Tuning a minibinder against an Emticicia DUF5074 protein

The binder covers a surface of the Emticicia DUF5074 domain-containing protein that is built mostly from loops, with some strand and helix. Tyrosines and phenylalanines are plentiful there, mixed with polar and charged side chains.

Target sequence: MLDNFLSTRTFRNLSLISLTTLTLISCDKNESIPAQPYDEGVFVINSGNFFDNNGTLSLVSRNSKTASIDIFLKENNRSIAGGVTDYSEMDEKGIILIDNSTDGKDAIEIVDAHTFKSIASIKGEIDNPRKVVKAGNNKAYITCWDTFNPDYSYKQGFVAVLDLATNKITKKIPVDKGAESIVVIGTNAYVGNVGSQKTIKVIDTQKDEVSATIEVGANPSNFILDASNKIWMVAEKELRLFNPSTRLVETKLKAGSNDKKSPSSLSISSDKKTLYCTYNFYDSADGYKLKGEINAIDIATGTSKTFINRTFSSVGFDSKSGQIFTSLIPSYKQAGYIFRYQASGTLIDSVKTEIAPSGFYFK

The starting design is a helical minibinder of 85 residues: MKELEELLKKQLEPDNAAELVELIEYDIKTSKSHNEALEKIYNTLMNAQSVFGGVGSKHIGDLVTFVAKDILGEDDFDFEEFQKQ

The predicted pose of the binder on its target:
């Protein structure tokens, strides 16, 4: 979010004035505009139990071991009506993607990013929404699986176009089965999938049309940008680097040495030199228990190491604190936890959240 | 079990579907009741999204129902009632 705390106020006692002040009153030196309730912290996406339709968002303070739980309910006196699959902020708005257990009840909640008060609800226009990104002036893209075929195979997925000025879905752009990960670089959106397709789609964001289909490997997902705006992804159960300028996969890295483990939940350090991922598997030698670790991959050398020897559902790097956040889902019937780690791998603490924490938005 | 594997392949790569069948067989084998087995299978399928990707949550309900009725013989099984437990 671009911070526009511009001072427009005049002060009788002029001194070194914070650029965070935008006032027309006689004012004091170095005063900033008061923070709104949700201006800072880490949003935790609690996907919930899909069949209970109980997804929520929590806000975790960087300065304490506390979480504000179910902030949508707190601010709007009503619950999110489904699981939460994504949350992102753009144009002073928060966009919540809601996946209800009943076909046709999926929704988008649009909130004020500072107060979390609802601005608009869009219901029954999309099915199985996955990720939301800003795609241009007053425009967002939402990847959607669509409803399933009667045999539960994937239909052709689509990207829904959300007009942020009117809060309406204006178009659906056909892409790949299982449409999921999406990033925007300039006027191009790059769309991956979890539908076993070996390509990404490129969308011209000015025309809202697919402009290219590029072979990259099966299930290209978990997109993250590096320092050069190249796209790291998980494809073929490994890490692959896609160059938008050449439209080629340049680099393929193993996330670790164990071919039974799968990389997922991908994040990158603030200096853009280290990738972090979950690296999980079902351990057939130990009763098929879900096991795994957080691995760190040095981008320059391509080497991986166990960063945290513990099984988590997601990992995120918080650039503001320099800390690594992980999430733990003990079950889909009880509250989960997030854990905070120093970049060294040392555990700081844990914070109880809500059901099925599955991702983060670092504000 | 072979039919279950074909249902799983609708959304999963063949090797991942085969592995999930092994997990489901283990859940059945190690449970003392059909209800215990179905609770384990539900959690196994819910967790599969984080390991394999691509298993849609609504399909999980139909998969649990298939196991309950077609594999375990629970002809009166109702997934909505099961979820309320």
């Amino acid at each position: 979010m671009l911070d526009n705390f511009l001072s427009t106020r005049t002060f009788r006692n002029l001194s070194l004035i914070s650029l965070t002040t935008l006032t027309l009153i006689s004012c004091d030196k170095n005063e900033s505009i008061p923070a709104q309730p949700y201006d800072e912290g880490v949003f935790v996406i609690n996907s919930g139990n899909f069949f209970d339709n109980n997804g929520t968002l929590s806000l975790v303070s960087r300065n304490s071991k506390t979480a504000s739980i179910d902030i949508f309910l707190k601010e709007n006196n009503r619950s999110i009506a489904g699981g939460v699959t994504d949350y992102s902020e753009m144009d002073e708005k928060g966009i919540i993607l809601i996946d209800n257990s009943t076909d046709g009840k999926d929704a988008i909640e649009i909130v004020d990013a500072h107060t979390f008060k609802s601005i608009a609800s869009i219901k029954g226009e999309i099915d199985n929404p996955r990720k939301v990104v800003k795609a241009g002036n007053n425009k967002a893209y939402i990847t959607c699986w669509d409803t399933f075929n009667p045999d539960y195979s994937y239909k052709q997925g689509f990207v829904a176009v959300l007009d942020l000025a009117t809060n309406k879905i204006t178009k659906k752009i056909p892409v790949d089965k299982g449409a999921e990960s999406i990033v925007v670089i300039g006027t191009n959106a790059y769309v991956g999938n979890v539908g076993s397709q070996k390509t990404i789609k490129v969308i011209d964001t000015q025309k809202d049309e697919v402009s290219a289909t590029i072979e990259v490997g099966a299930n290209p997902s978990n997109f993250i940008l590096d320092a050069s705006n190249k796209i790291w992804m998980v494809a073929e159960k490994e890490l692959r680097l896609f160059n938008p300028s050449t439209r080629l996969v340049e680099t393929k890295l193993k996330a670790g040495s164990n071919d039974k483990k799968s990389p997922s939940s991908l994040s990158i350090s603030s200096d853009k030199k280290t990738l972090y991922c979950t690296y999980n598997f079902y351990d057939s030698a130990d009763g098929y228990k879900l096991k795994g670790e957080i691995n760190a991959i040095d981008i320059a050398t391509g080497t991986s190491k166990t960063f945290i020897n513990r099984t988590f559902s997601s990992v995120g790097f918080d650039s503001k604190s320099g800390q690594i956040f992980t999430s733990l889902i003990p079950s889909y019937k009880q509250a989960g936890y997030i854990f905070r780690y120093q970049a060294s791998g040392t555990l700081i603490d844990s914070v109880k959240t809500e059901i099925a924490p599955s991702g983060f938005y670092f504000k | 079990m072979k039919e279950l594997e074909e249902l799983l392949k609708k959304q999963l790569e063949p090797d991942n579907a085969a592995e999930l069948v092994e997990l489901i067989e283990y859940d059945i084998k190690t449970s003392k009741s059909h209800n215990e087995a179905l609770e384990k299978i539900y959690n196994t399928l819910m967790n599969a999204q984080s390991v394999f990707g691509g298993v849609g949550s609504k399909h999980i309900g139909d998969l649990v129902t298939f196991v309950a009725k077609d594999i375990l013989g629970e002809d009166d099984f109702d997934f909505e009632e099961f979820q309320k437990q």

All structures and binding effects described here are computed, not measured. Each design adds one or more mutations to the template, meaning the best design so far, and is compared with it. Mutations are always in the binder.

1. Y42H/Q83V changes two residues that rest against target F51. Binder Y42, in helix 3, also hydrogen-bonds to target N49, and Q83, in helix 5, makes a backbone hydrogen bond to target K333. The double substitution is predicted to reduce affinity. Both new residues still touch F51, but both hydrogen bonds disappear. That may explain the loss, though neither mutation can be blamed alone.

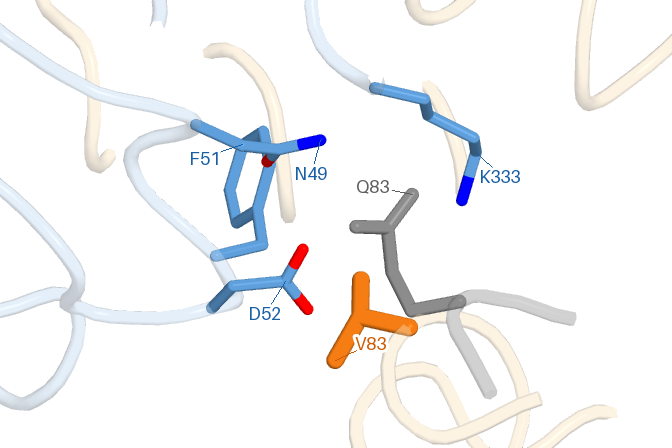
Q83V, with the old side chain in gray, the new one in orange, and target N49, F51, D52 and K333 in blue. Here and below, any dashes link polar atoms that lie close in one sampled model; the description keeps to bonds found in a majority of the models.

2. K10Y/Q83V pairs the same valine with a mutation in helix 1, where K10 lies against target D151 and S153 and forms a salt bridge with D151. When the pair enters the template, predicted binding declines. Binder Y10 keeps the packing but has no charge to offer the aspartate. Hydrogen bonds to target K333, Y288 and Y282 also go, so the cost may be spread over several sites.

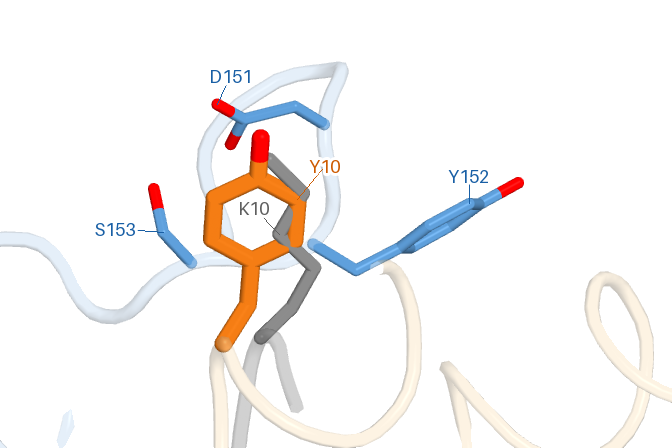
K10Y beside target D151, Y152 and S153.

3. Y26T/N47G shortens Y26 of helix 2, which contacts target G287 and Y288, and N47 of helix 3, which hydrogen-bonds to target Y332. There is reason to expect binding that is neither stronger nor weaker. Binder T26 retains the Y288 contact, while G47 only grazes the target, and hydrogen bonds to target Y332, Y288 and Y282 are lost. New contacts may compensate, including a salt bridge from binder E19 to target K261.

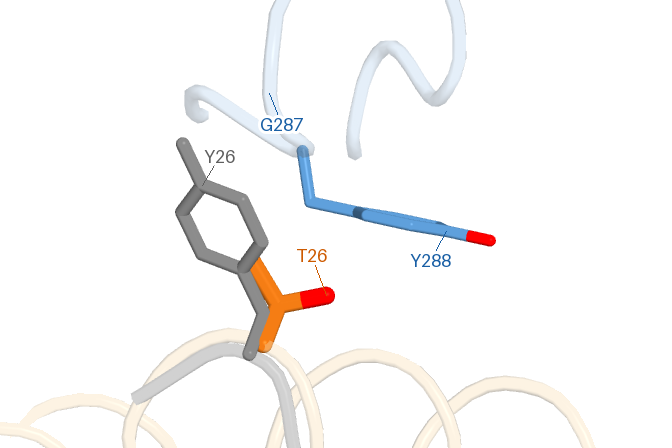
Y26T with target G287 and Y288.

4. M46S replaces a helix 3 methionine that leans on target Y332 and hydrogen-bonds to it through the backbone. When you put it into the binder, computed affinity falls. Serine keeps both interactions, and binder N47 gains a contact with target L290, so the contacts alone do not explain the drop.

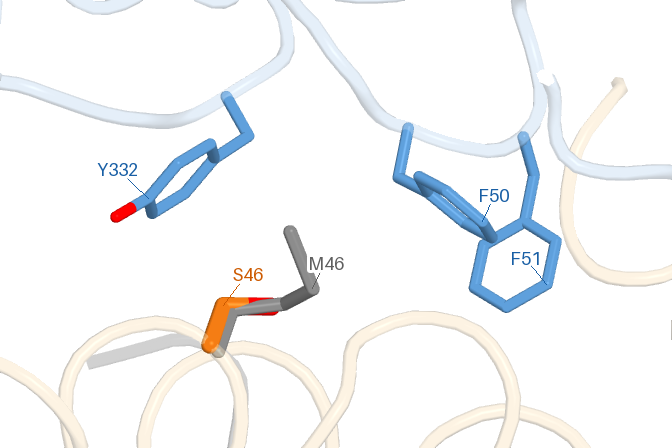
M46S near target F50, F51 and Y332.

5. N47E puts a longer, acidic side chain in place of the asparagine that hydrogen-bonds to target Y332. With this mutation, the target is expected to find the binder a tighter partner. Binder E47 now hydrogen-bonds to target Y282 and packs against it and target L290, which binder V51 also reaches. The added reach probably seats helix 3 better on these strand residues, despite a lost backbone hydrogen bond from binder T44 to Y282. This design becomes the template.

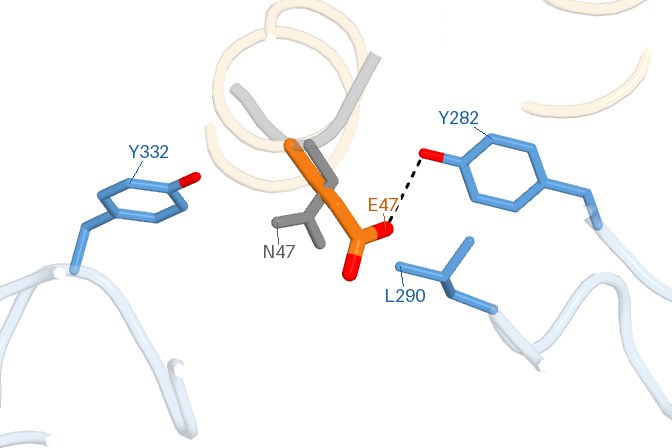
N47E with target Y282, L290 and Y332.

6. E13D shortens a loop glutamate that, in the current template, hydrogen-bonds to target N219. The substitution is predicted to be about neutral for affinity. Binder D13 forms a salt bridge with target K237 instead, apparently trading one polar interaction for another of similar worth. The template keeps E13.

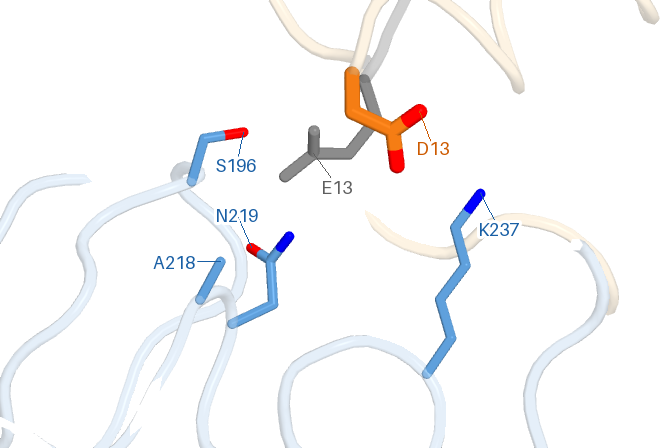
E13D among target S196, A218, N219 and K237.

7. M46V/I60P alters M46, now touching target F51 and Y332, and I60 of helix 4, which also touches F51. Once both are introduced, modelled binding declines. Binder V46 keeps only Y332, while P60 contacts target F50 and F51. Salt bridges to target K237 appear, but hydrogen bonds to target N49, Y154 and K237 vanish. Proline tends to disturb helices and valine lacks methionine's reach, so either could contribute.

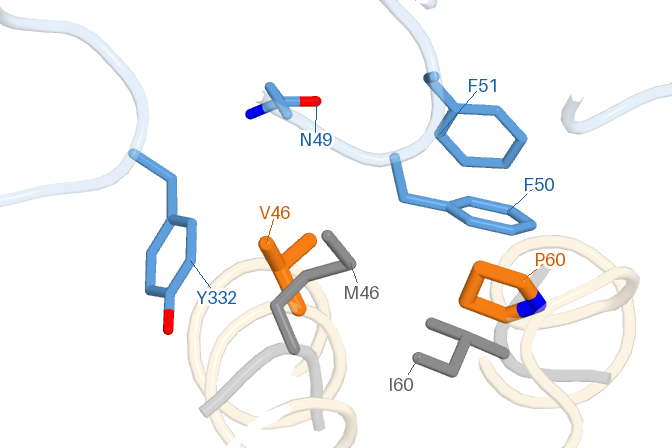
M46V and I60P with target N49, F50, F51 and Y332.

8. A48K/F52W enlarges two helix 3 residues at target Y282: A48 only brushes that tyrosine, and F52 packs against it. The pair is expected to make binding weaker. Binder K48 now lies against Y282, but W52 finds no stable contact with the target. The larger indole may not fit where the phenyl ring sits, although the lysine's effect cannot be separated.

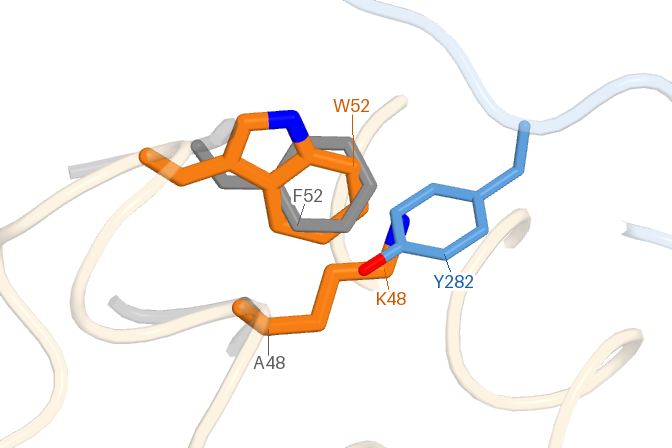
A48K and F52W with target Y282.

9. N16E/M46E places acids at N16 of helix 2, a hydrogen-bond partner of target K237, and at M46, which meets target F51 and Y332. When you make both mutations, predicted affinity falls. Binder E16 and D15 form salt bridges with K237, and E46 hydrogen-bonds to the backbone of target F50. However, position 46 no longer packs against F51, and binder K58 loses its salt bridge to target D103. Stripping water from a carboxylate among aromatic rings may cost more than the new bonds return.

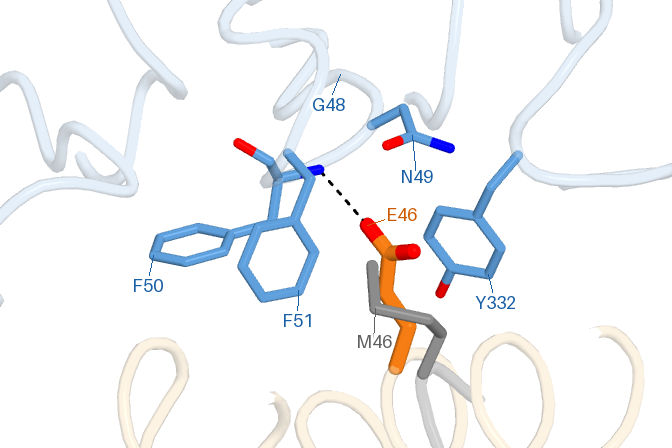
M46E with target G48, N49, F50, F51 and Y332.

10. V51D/S57Y changes binder V51, in helix 3 against target Y282 and L290, and S57, in helix 4 against target F50. The target is predicted to find this design a far looser partner. Binder D51 hydrogen-bonds to Y282 while E47 loses its own bond to that tyrosine; Y57 stays on F50. A second acid so near E47, replacing nonpolar packing, is a plausible cause, but the bulky tyrosine may share the blame.

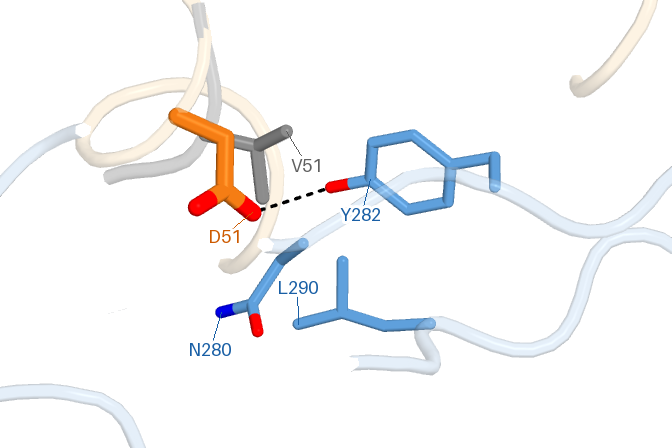
V51D beside target N280, Y282 and L290.

11. G56A/Q83M changes a loop glycine that skims target W145 and F148, and the glutamine resting on target F51. These substitutions leave computed affinity about the same. Binder A56 packs against F148 and M83 keeps the F51 contact, but binder M46 loses its hold on F51. Gain and loss may cancel, and neither mutation is kept.

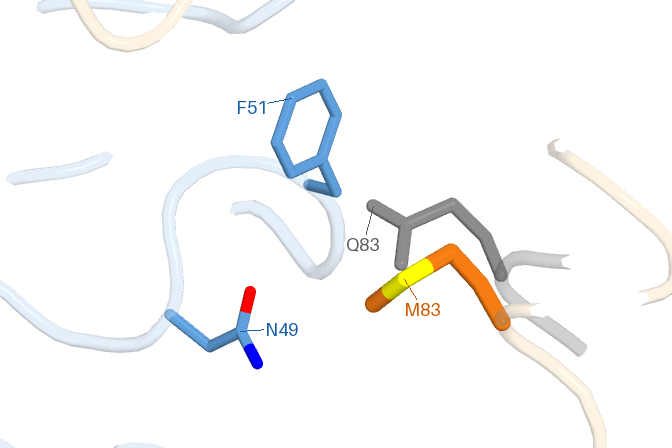
Q83M near target N49 and F51.

12. L23I/S57G swaps the helix 2 leucine on target Y282 and Y288 for its isomer and removes the serine side chain on target F50. When these enter the template, predicted binding improves. Binder I23 holds both tyrosines, and G57 makes only glancing contact with target F50 and F51. A salt bridge from binder D15 to target K237 appears, as it does in designs 7 and 9, so it is no guarantee of a gain. A better fit at 23 or less crowding at 57 may be responsible. Both mutations are carried forward.

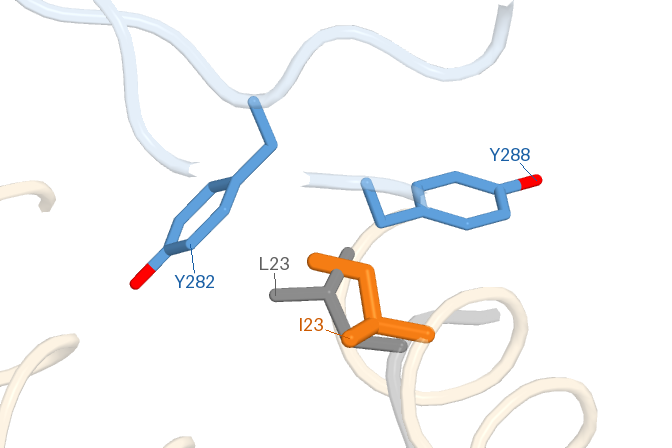
L23I with target Y282 and Y288.

13. G54L adds a large side chain to a loop glycine whose backbone hydrogen-bonds to target Y154. There is reason to expect weaker binding. Binder L54 makes no lasting target contact, binder Q11 stops packing against target F148 and Y154, and the D15 salt bridge goes. Binder V55 does gain contacts with target W145 and F148, which suggests that the loop shifts away from a shape that glycine allows.

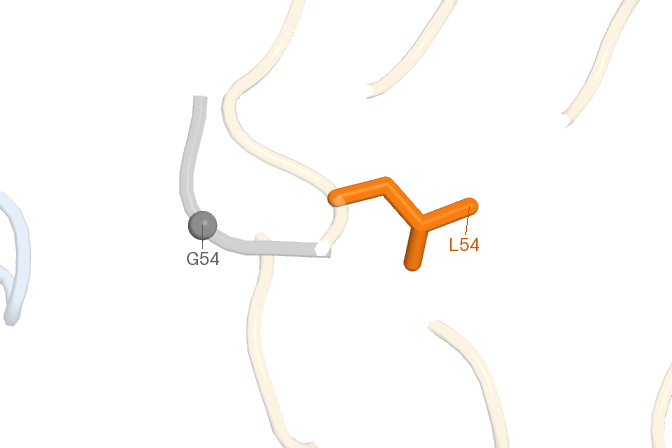
G54L, with the old binder laid onto the new pose and no target residue close enough to draw.

14. N43E/V55L changes N43 of helix 3, which has no consistent target contact, and V55, a loop residue just touching target Y154. When you put both into the binder, modelled affinity rises. Binder E43 lightly contacts target S331 and Y332, L55 grazes target W145 and Y154, and binder E19 gains packing against target Y282. These modest changes do not clearly explain the gain or show which mutation supplies it. This design becomes the template.

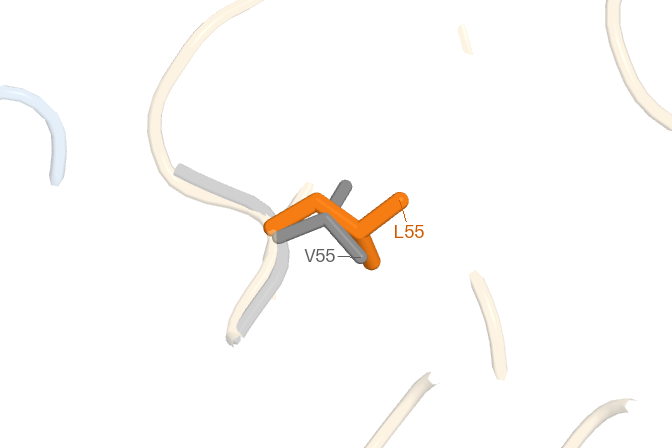
V55L, with no target residue close enough to draw.

The best design overall is design 14, which carries L23I/N43E/E47 from N47E/V55L/S57G. It is predicted to bind far better than the start, and its interface is modelled with confidence.

Final sequence: MKELEELLKKQLEPDNAAELVEIIEYDIKTSKSHNEALEKIYETLMEAQSVFGGLGGKHIGDLVTFVAKDILGEDDFDFEEFQKQ

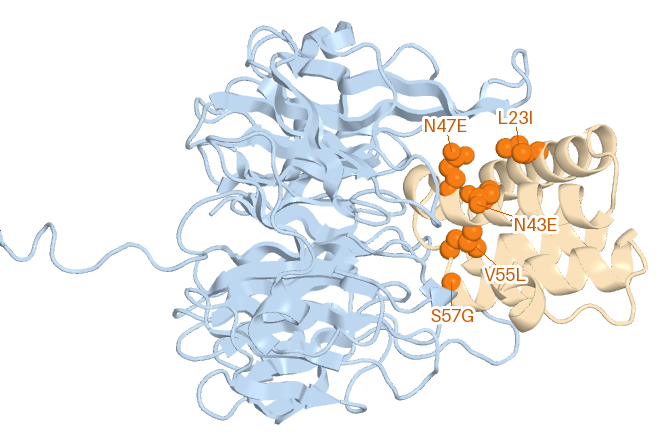
The final complex, with the target in pale blue, the binder in pale orange, and side chains that differ from the start as orange spheres.

The predictions favor a binder that covers this target's aromatic residues with well-fitted, mostly nonpolar side chains. Around target Y282, Y288 and L290, that means binder I23, V51 and F52, together with a glutamate at 47 that can hydrogen-bond to Y282, the only gain traced to a single mutation. Around target F51 and Y332, they favor keeping binder Y42, M46 and I60. Every design that replaces M46 fares worse, though only serine is tested alone.

Elsewhere, the favored design offers complementary polar groups: binder K10 and K58 meet target D151 and D103, while binder D15 and E19 meet target K237 and K261. Glycine is preferred at binder position 54 and fits at 57, and position 13 accepts either acid. The predictions argue against bulk at 54 and, less certainly because the mutations come in pairs, against acids at 46 or 51, tryptophan at 52 and proline at 60. An added salt bridge or hydrogen bond is worth weighing against whatever packing it displaces.